The target is the bacterial exodeoxyribonuclease 7 small subunit.

Target sequence: MKFEDKIKRIDAISEILDEGNVSLDEMTKLYEEGLSLASDCRKYLEKAELKIIDITNKFAETEDEN

Starting minibinder sequence: SSIEDLSIEEFFEEVKEIKEKEAELEAILPSPDFFKELEEKTGLSEEEIEEVFKKLQKKVEEEKMPLDDAIDELYKLLEEKKSQ

All structures and outcomes here are computed rather than measured, with each effect judged by comparing predicted interfaces.

Trial 1. Should we worry about binding if the binder takes the mutations F11I and E14Q?

Result: No, predicted binding is about the same, and the starting design remains the running best. In the binder's first helix, Phe11 lies against target Ile10, Ile13, Ser14, Leu17, Gly34 and Leu35, whereas the smaller Ile11 meets only target Tyr31. Binder Gln14 trades a salt bridge to target Arg42 for a hydrogen bond and touches Ala38. New contacts from binder Ile8 and Ile18 may offset the losses.

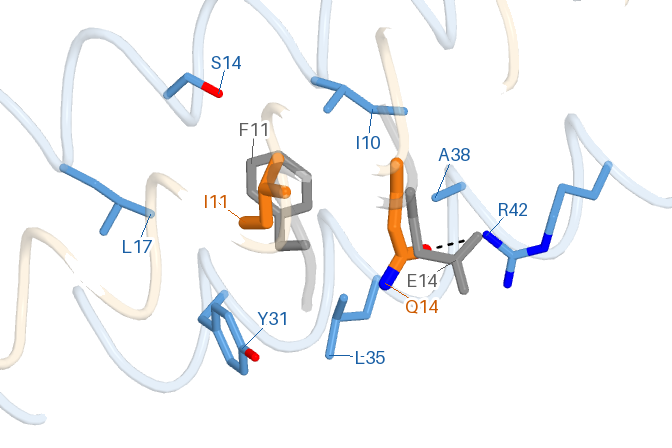
F11I and E14Q near target Leu17, Tyr31 and Arg42, with old side chains gray, new ones orange and target residues blue. These views use one predicted model apiece and draw its polar contacts as dashes; the text goes by what most predictions agree on, which may be fewer bonds.

Trial 2. What is the binding outcome of L74V with L78H?

Result: Predicted binding is severely impaired, and both are dropped. In the binder's fourth helix, Leu74 rests on target Ile55 and Leu78 on target Phe59. The variant cannot be placed reliably, so its contacts are unknown, but a shorter valine and a more polar histidine plausibly cover this hydrophobic surface less well.

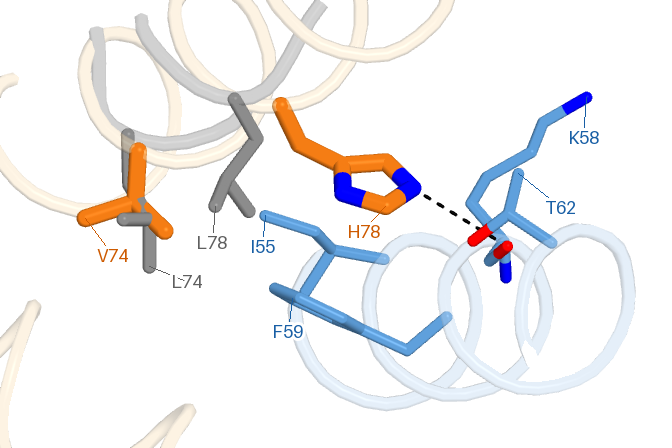
L74V and L78H with target Ile55, Lys58 and Phe59.

Trial 3. Is the variant with E4Q and K21Y a stronger binder than the running best?

Result: Yes, it is predicted to be stronger and becomes the running best. In the first helix, binder Lys21 touches target Leu45 and forms a salt bridge with Glu49. Tyr21 instead spreads across target Leu45, Glu46 and Glu49, hydrogen bonding to the last. Binder Gln4 gives up the contacts Glu4 makes with target Leu24 and Tyr31. The broad tyrosine ring is the likelier source of the gain, though neither mutation is tested alone.

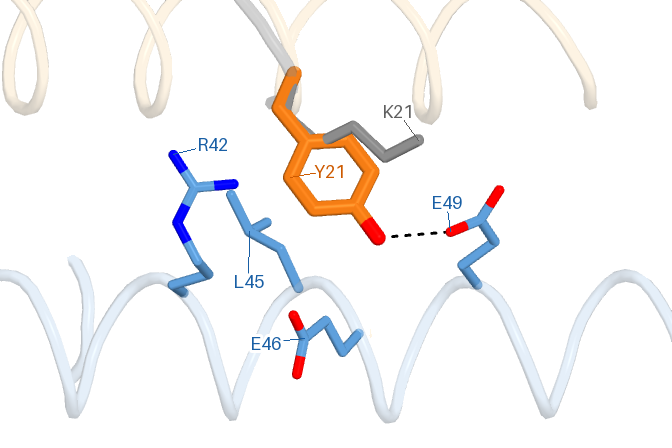
K21Y with target Leu45, Glu46 and Glu49.

Trial 4. How would I3F and L6M change the binder's engagement with the target?

Result: They leave modelled engagement essentially unchanged and are not kept. Near the binder's N terminus, Ile3 grazes target Thr28 and Leu6 leans on target Tyr31. Neither replacement holds a consistent contact, suggesting that these particular interactions contribute little.

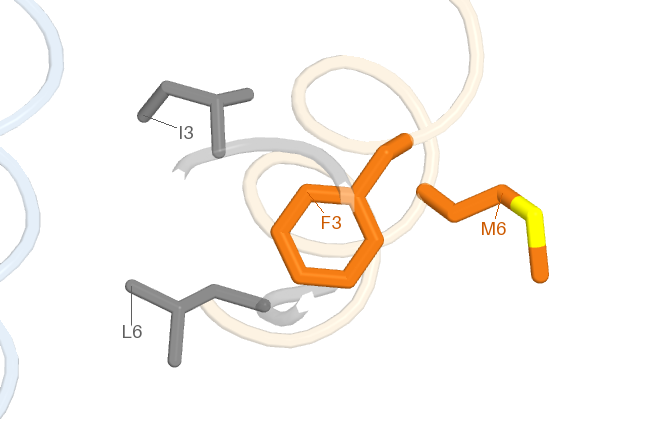
I3F and L6M, with the old binder overlaid on the new pose and no target residue close enough to draw.

Trial 5. Should we worry about binding with I8M and F12I?

Result: No, they seem to leave predicted binding alone, and the running best stands. Binder Met8 settles against target Met27 and Tyr31, which Ile8 only brushes. Binder Ile12 touches target Leu17 and Asp18, where Phe12 touches Ser14 and Asp18. Elsewhere, binder Val15 reaches target Ser14, while binder Ser7 loses a backbone hydrogen bond to target Tyr31. These small shifts may cancel out.

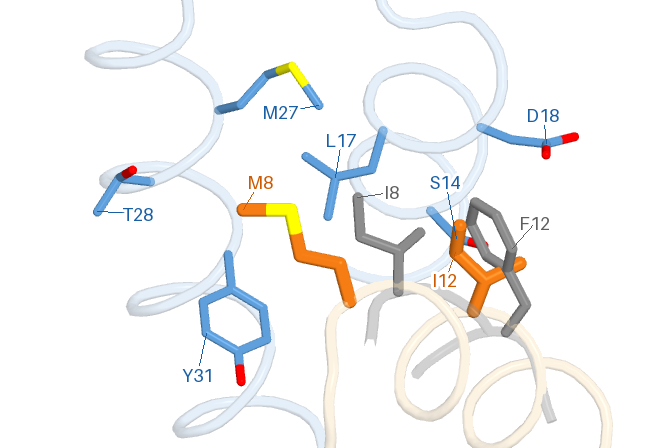
I8M and F12I with target Leu17, Asp18, Met27 and Tyr31.

Trial 6. What is the binding outcome of V15A with L67V?

Result: Predicted binding is greatly impaired, and neither is kept. Binder Val15 sits against target Ile10, which Ala15 scarcely reaches. In the fourth helix, binder Leu67 covers target Ala48, while Val67 only skims it and Tyr44. Binder Glu37 also loses its hydrogen bond to target Thr56, and binder Leu74 its contact with target Ile55. Trimming hydrophobic side chains on separate helices probably loosens the wider fit.

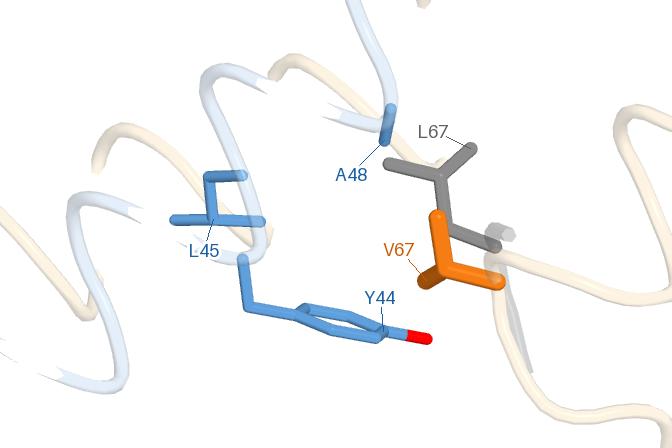
L67V with target Tyr44, Leu45 and Ala48.

Trial 7. Does the variant with E37H and K82I bind more strongly than the running best?

Result: No, it is predicted to be weaker and is set aside. In the binder's second helix, His37 still touches target Thr56 but lacks the hydrogen bond made by Glu37. Binder Ile82 meets target Phe59, as Lys82 does. A carboxylate is a good partner for a threonine hydroxyl, so the missing bond may explain the decline, although K82I could contribute.

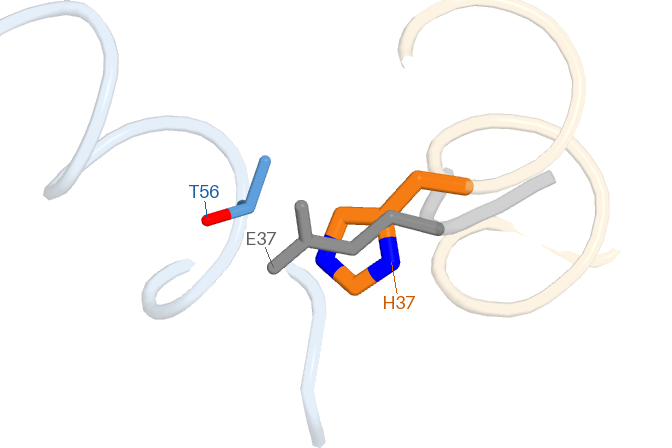
E37H with target Thr56.

Trial 8. How would S1K and L6F change engagement with the target?

Result: They weaken predicted engagement and are dropped. At the binder's tip, Ser1 lightly touches target Glu32, but Lys1 finds no lasting partner despite its complementary charge. Binder Phe6 lies against target Tyr31, as Leu6 does. The contacts do not explain the decline.

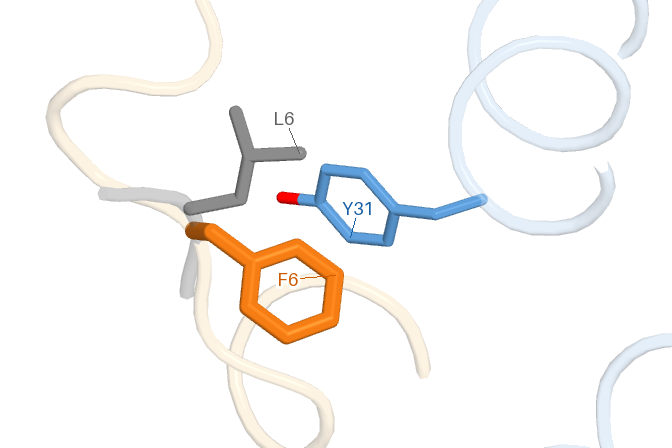
L6F with target Tyr31.

Trial 9. Should we worry about binding with L6F and L78V?

Result: Yes, binding is predicted to worsen, so the running best stays. This time binder Phe6 loses the contact with target Tyr31, while binder Val78 retains the one with target Phe59. Both variants containing L6F fare worse, which casts suspicion on it without isolating it. Losing Tyr31 is an incomplete explanation, since Met6 does so in trial 4 without an overall penalty.

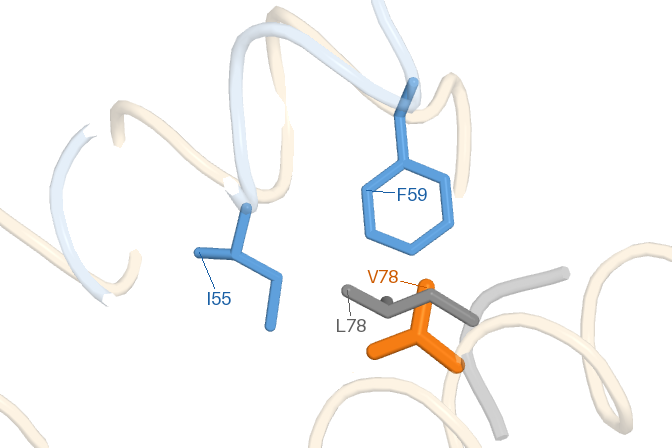
L78V with target Ile55 and Phe59.

Trial 10. What is the binding outcome of F11Y with K41H?

Result: Predicted binding is roughly unchanged, and neither is carried forward. Binder Tyr11 preserves the contacts of the phenylalanine ring and adds hydrogen bonds to target Ser14 and the backbone of Ile10. In the second helix, however, binder His41 only grazes target Thr56, where Lys41 rests, and binder Glu37 lets go of that threonine. A gain at one site may balance a loss at the other.

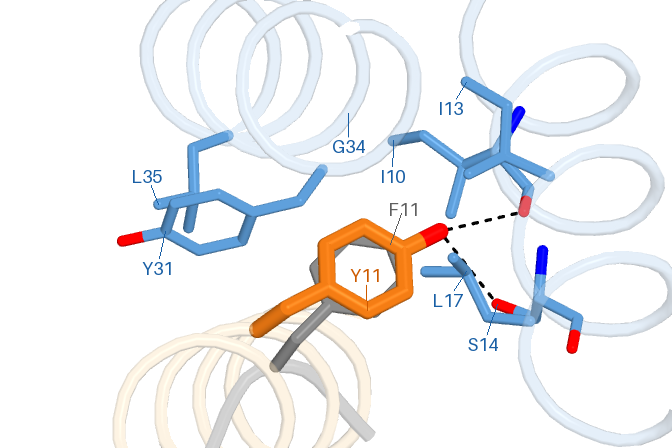
F11Y with target Ile10, Ser14, Leu17, Tyr31 and Leu35.

Trial 11. Is the variant with D69E and L74Y a stronger binder than the running best?

Result: Yes, it is modelled as stronger and becomes the running best. Binder position 69 has no stable target contact before or after, and Tyr74 touches target Ile55 more lightly than Leu74 does. Elsewhere, binder Phe34 reaches target Thr56, and binder Asp68 exchanges its salt bridge with target Lys51 for a hydrogen bond to Tyr44. The benefit may be indirect, since the mutated residues' own contacts do not account for it.

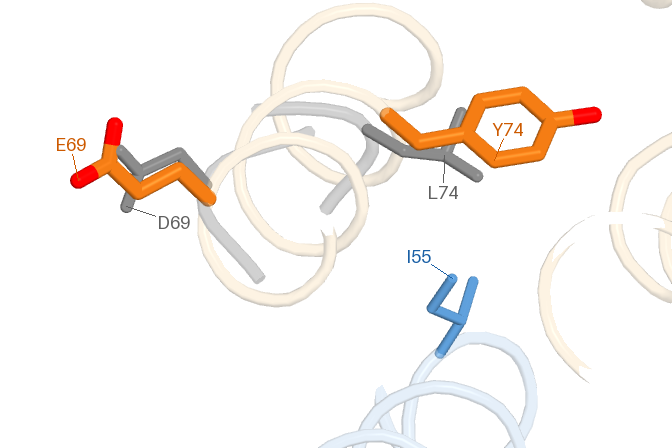
D69E and L74Y with target Ile55.

Trial 12. How would F12I and E22K change engagement with the target?

Result: They strengthen predicted engagement, and both join the running best. In the first helix, binder Lys22 keeps the contacts with target Phe3 and Leu45 and adds a salt bridge to target Glu4. Binder Ile12, like Phe12, touches target Ser14 and Asp18, while binder Val15, Ile18 and Lys19 gain packing. F12I brings no clear gain alongside I8M in trial 5, so placing a positive charge near target Glu4 is the likelier cause, though unproven.

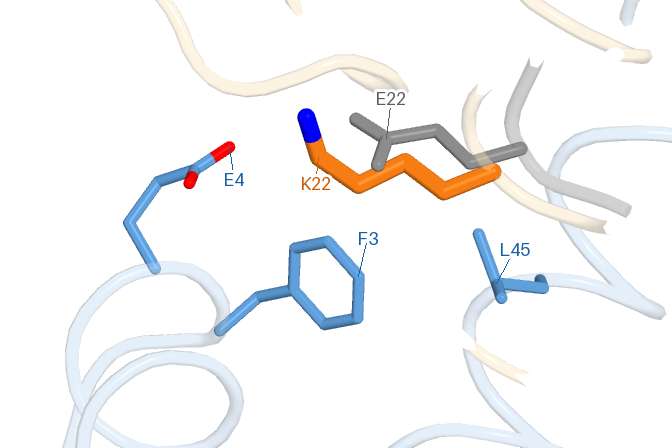
E22K with target Phe3, Glu4 and Leu45.

Trial 13. Should we worry about binding with I71Q and Y75H?

Result: Yes, binding is predicted to worsen sharply, and both are discarded. In the fourth helix, binder Ile71 nestles among target Ala48, Lys51, Ile52 and Ile55, and binder Tyr75 lies along target Lys58 and Phe59. No trustworthy arrangement emerges for the variant. A polar amide and a smaller ring probably suit this largely hydrophobic stretch poorly.

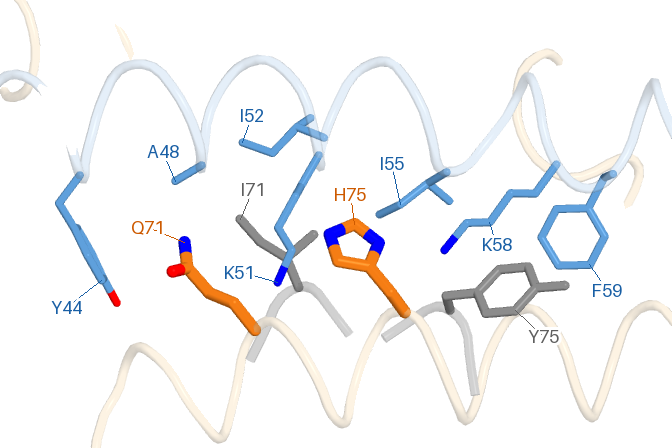
I71Q and Y75H, overlaid on the earlier design's pose, with target Ala48, Ile52, Ile55 and Phe59.

Trial 14. What is the binding outcome of I12L with L25A?

Result: Predicted binding is heavily impaired, and the running best stands. Binder Leu25 spans target Leu45, Glu49 and Ile52, whereas Ala25 just brushes Ile52. Binder Leu12 loses target Asp18 and hardly reaches Ser14, and the first-helix packing gained in trial 12 disappears. Alanine likely leaves a hydrophobic gap, though the altered branching at position 12 may also matter.

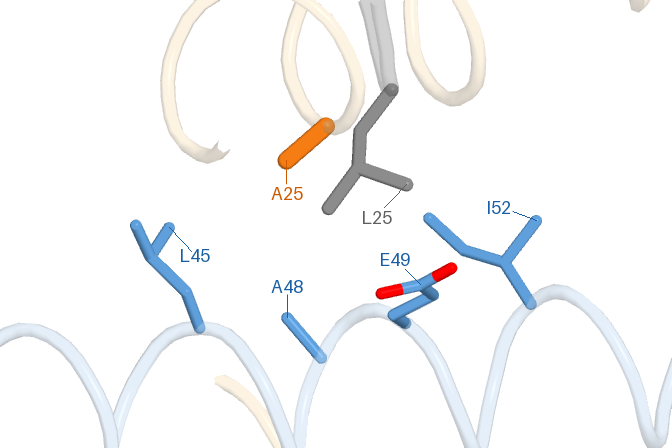
L25A with target Leu45, Glu49 and Ile52.

Trial 15. Does the variant with K22L and D68Y bind more strongly than the running best?

Result: No, it is predicted to be far weaker and is not kept. Leucine cannot reproduce the salt bridge from binder Lys22 to target Glu4, and a bulky tyrosine may disrupt the hydrogen bonding between binder Asp68 and target Tyr44. The variant's position on the target is too uncertain to check either explanation.

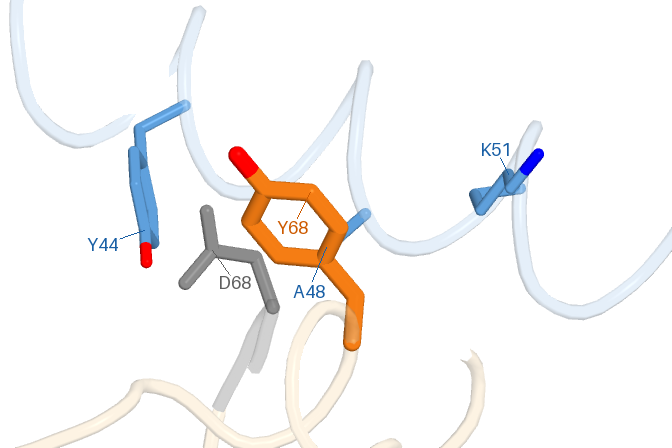
D68Y with target Tyr44, Ala48 and Lys51.

Trial 16. How would F11S and D72E change engagement with the target?

Result: They greatly weaken predicted engagement and are dropped. Binder Phe11 fills a site lined by target Ile13, Leu17, Tyr31 and Leu35, while binder Asp72 forms a salt bridge with target Lys51. The new contacts cannot be modelled reliably. Glu72 preserves the charge, so small, polar Ser11 is the likelier problem, especially as variants with isoleucine or tyrosine there hold their ground.

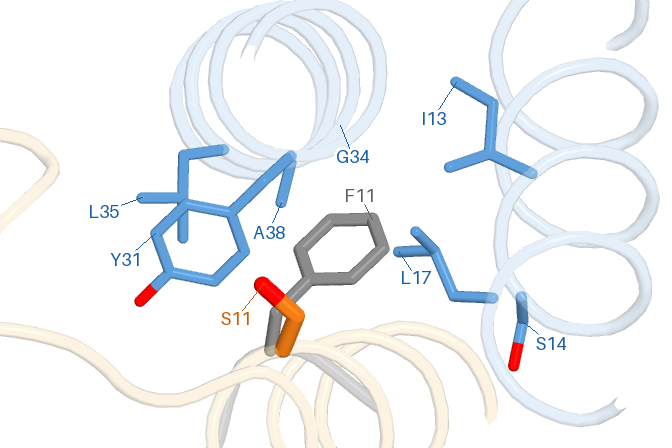
F11S with target Ile13, Leu17, Tyr31 and Leu35.

Trial 17. Should we worry about binding with L25A and E79Y?

Result: Yes, binding is predicted to be far worse, and neither is kept. Binder Leu25 covers target Leu45, Glu49 and Ile52, and binder Glu79 touches target Phe59, but the variant has no dependable placement. A second large decline with L25A suggests that the leucine's bulk matters, although another mutation accompanies it each time.

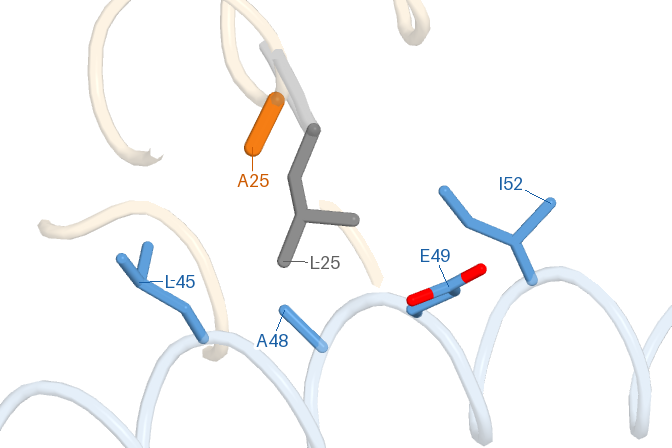
L25A with target Leu45, Ala48, Glu49 and Ile52.

The overall best is the design from trial 12, carrying E4Q, F12I, K21Y, E22K, D69E and L74Y. It is predicted to bind far better than the start, and its interface is modelled with confidence. In that model, binder Gln4 hydrogen bonds to target Thr28, and binder Tyr74 rests against target Ile55.

Final sequence: SSIQDLSIEEFIEEVKEIKEYKAELEAILPSPDFFKELEEKTGLSEEEIEEVFKKLQKKVEEEKMPLDEAIDEYYKLLEEKKSQ

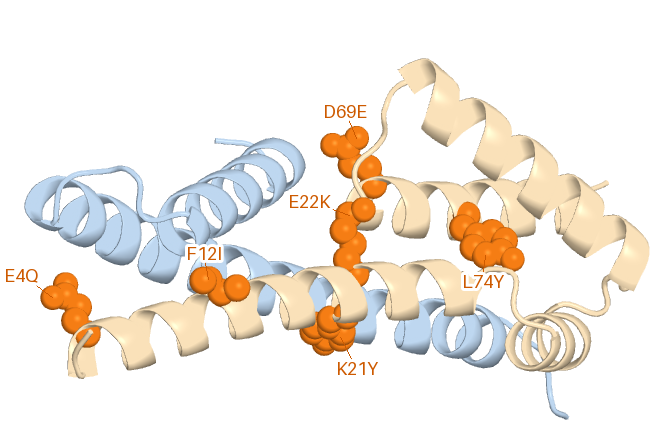
The final complex, with the target pale blue, the binder pale orange and side chains that differ from the start as orange spheres.

For this target, the predictions favor a binder that covers its hydrophobic helical surfaces with substantial side chains. On the binder's first helix, that means an aromatic or sizeable hydrophobic residue at position 11, valine at 15 against target Ile10, and leucine at 25 against target Leu45 and Ile52. On the fourth helix, it means keeping Leu67, Ile71, Tyr75 and Leu78 along the target stretch from Ala48 to Phe59, with a large residue at 74.

Around that core, the predictions favor matched polar partners: binder Tyr21 with target Glu49, binder Lys22 with target Glu4, binder Glu37 with target Thr56, and binder Asp68 with target Tyr44. They argue against cutting the core down to small or polar side chains, giving up those pairings without compensation, or putting phenylalanine at binder position 6. Because every trial pairs two mutations, each single-position preference remains an inference.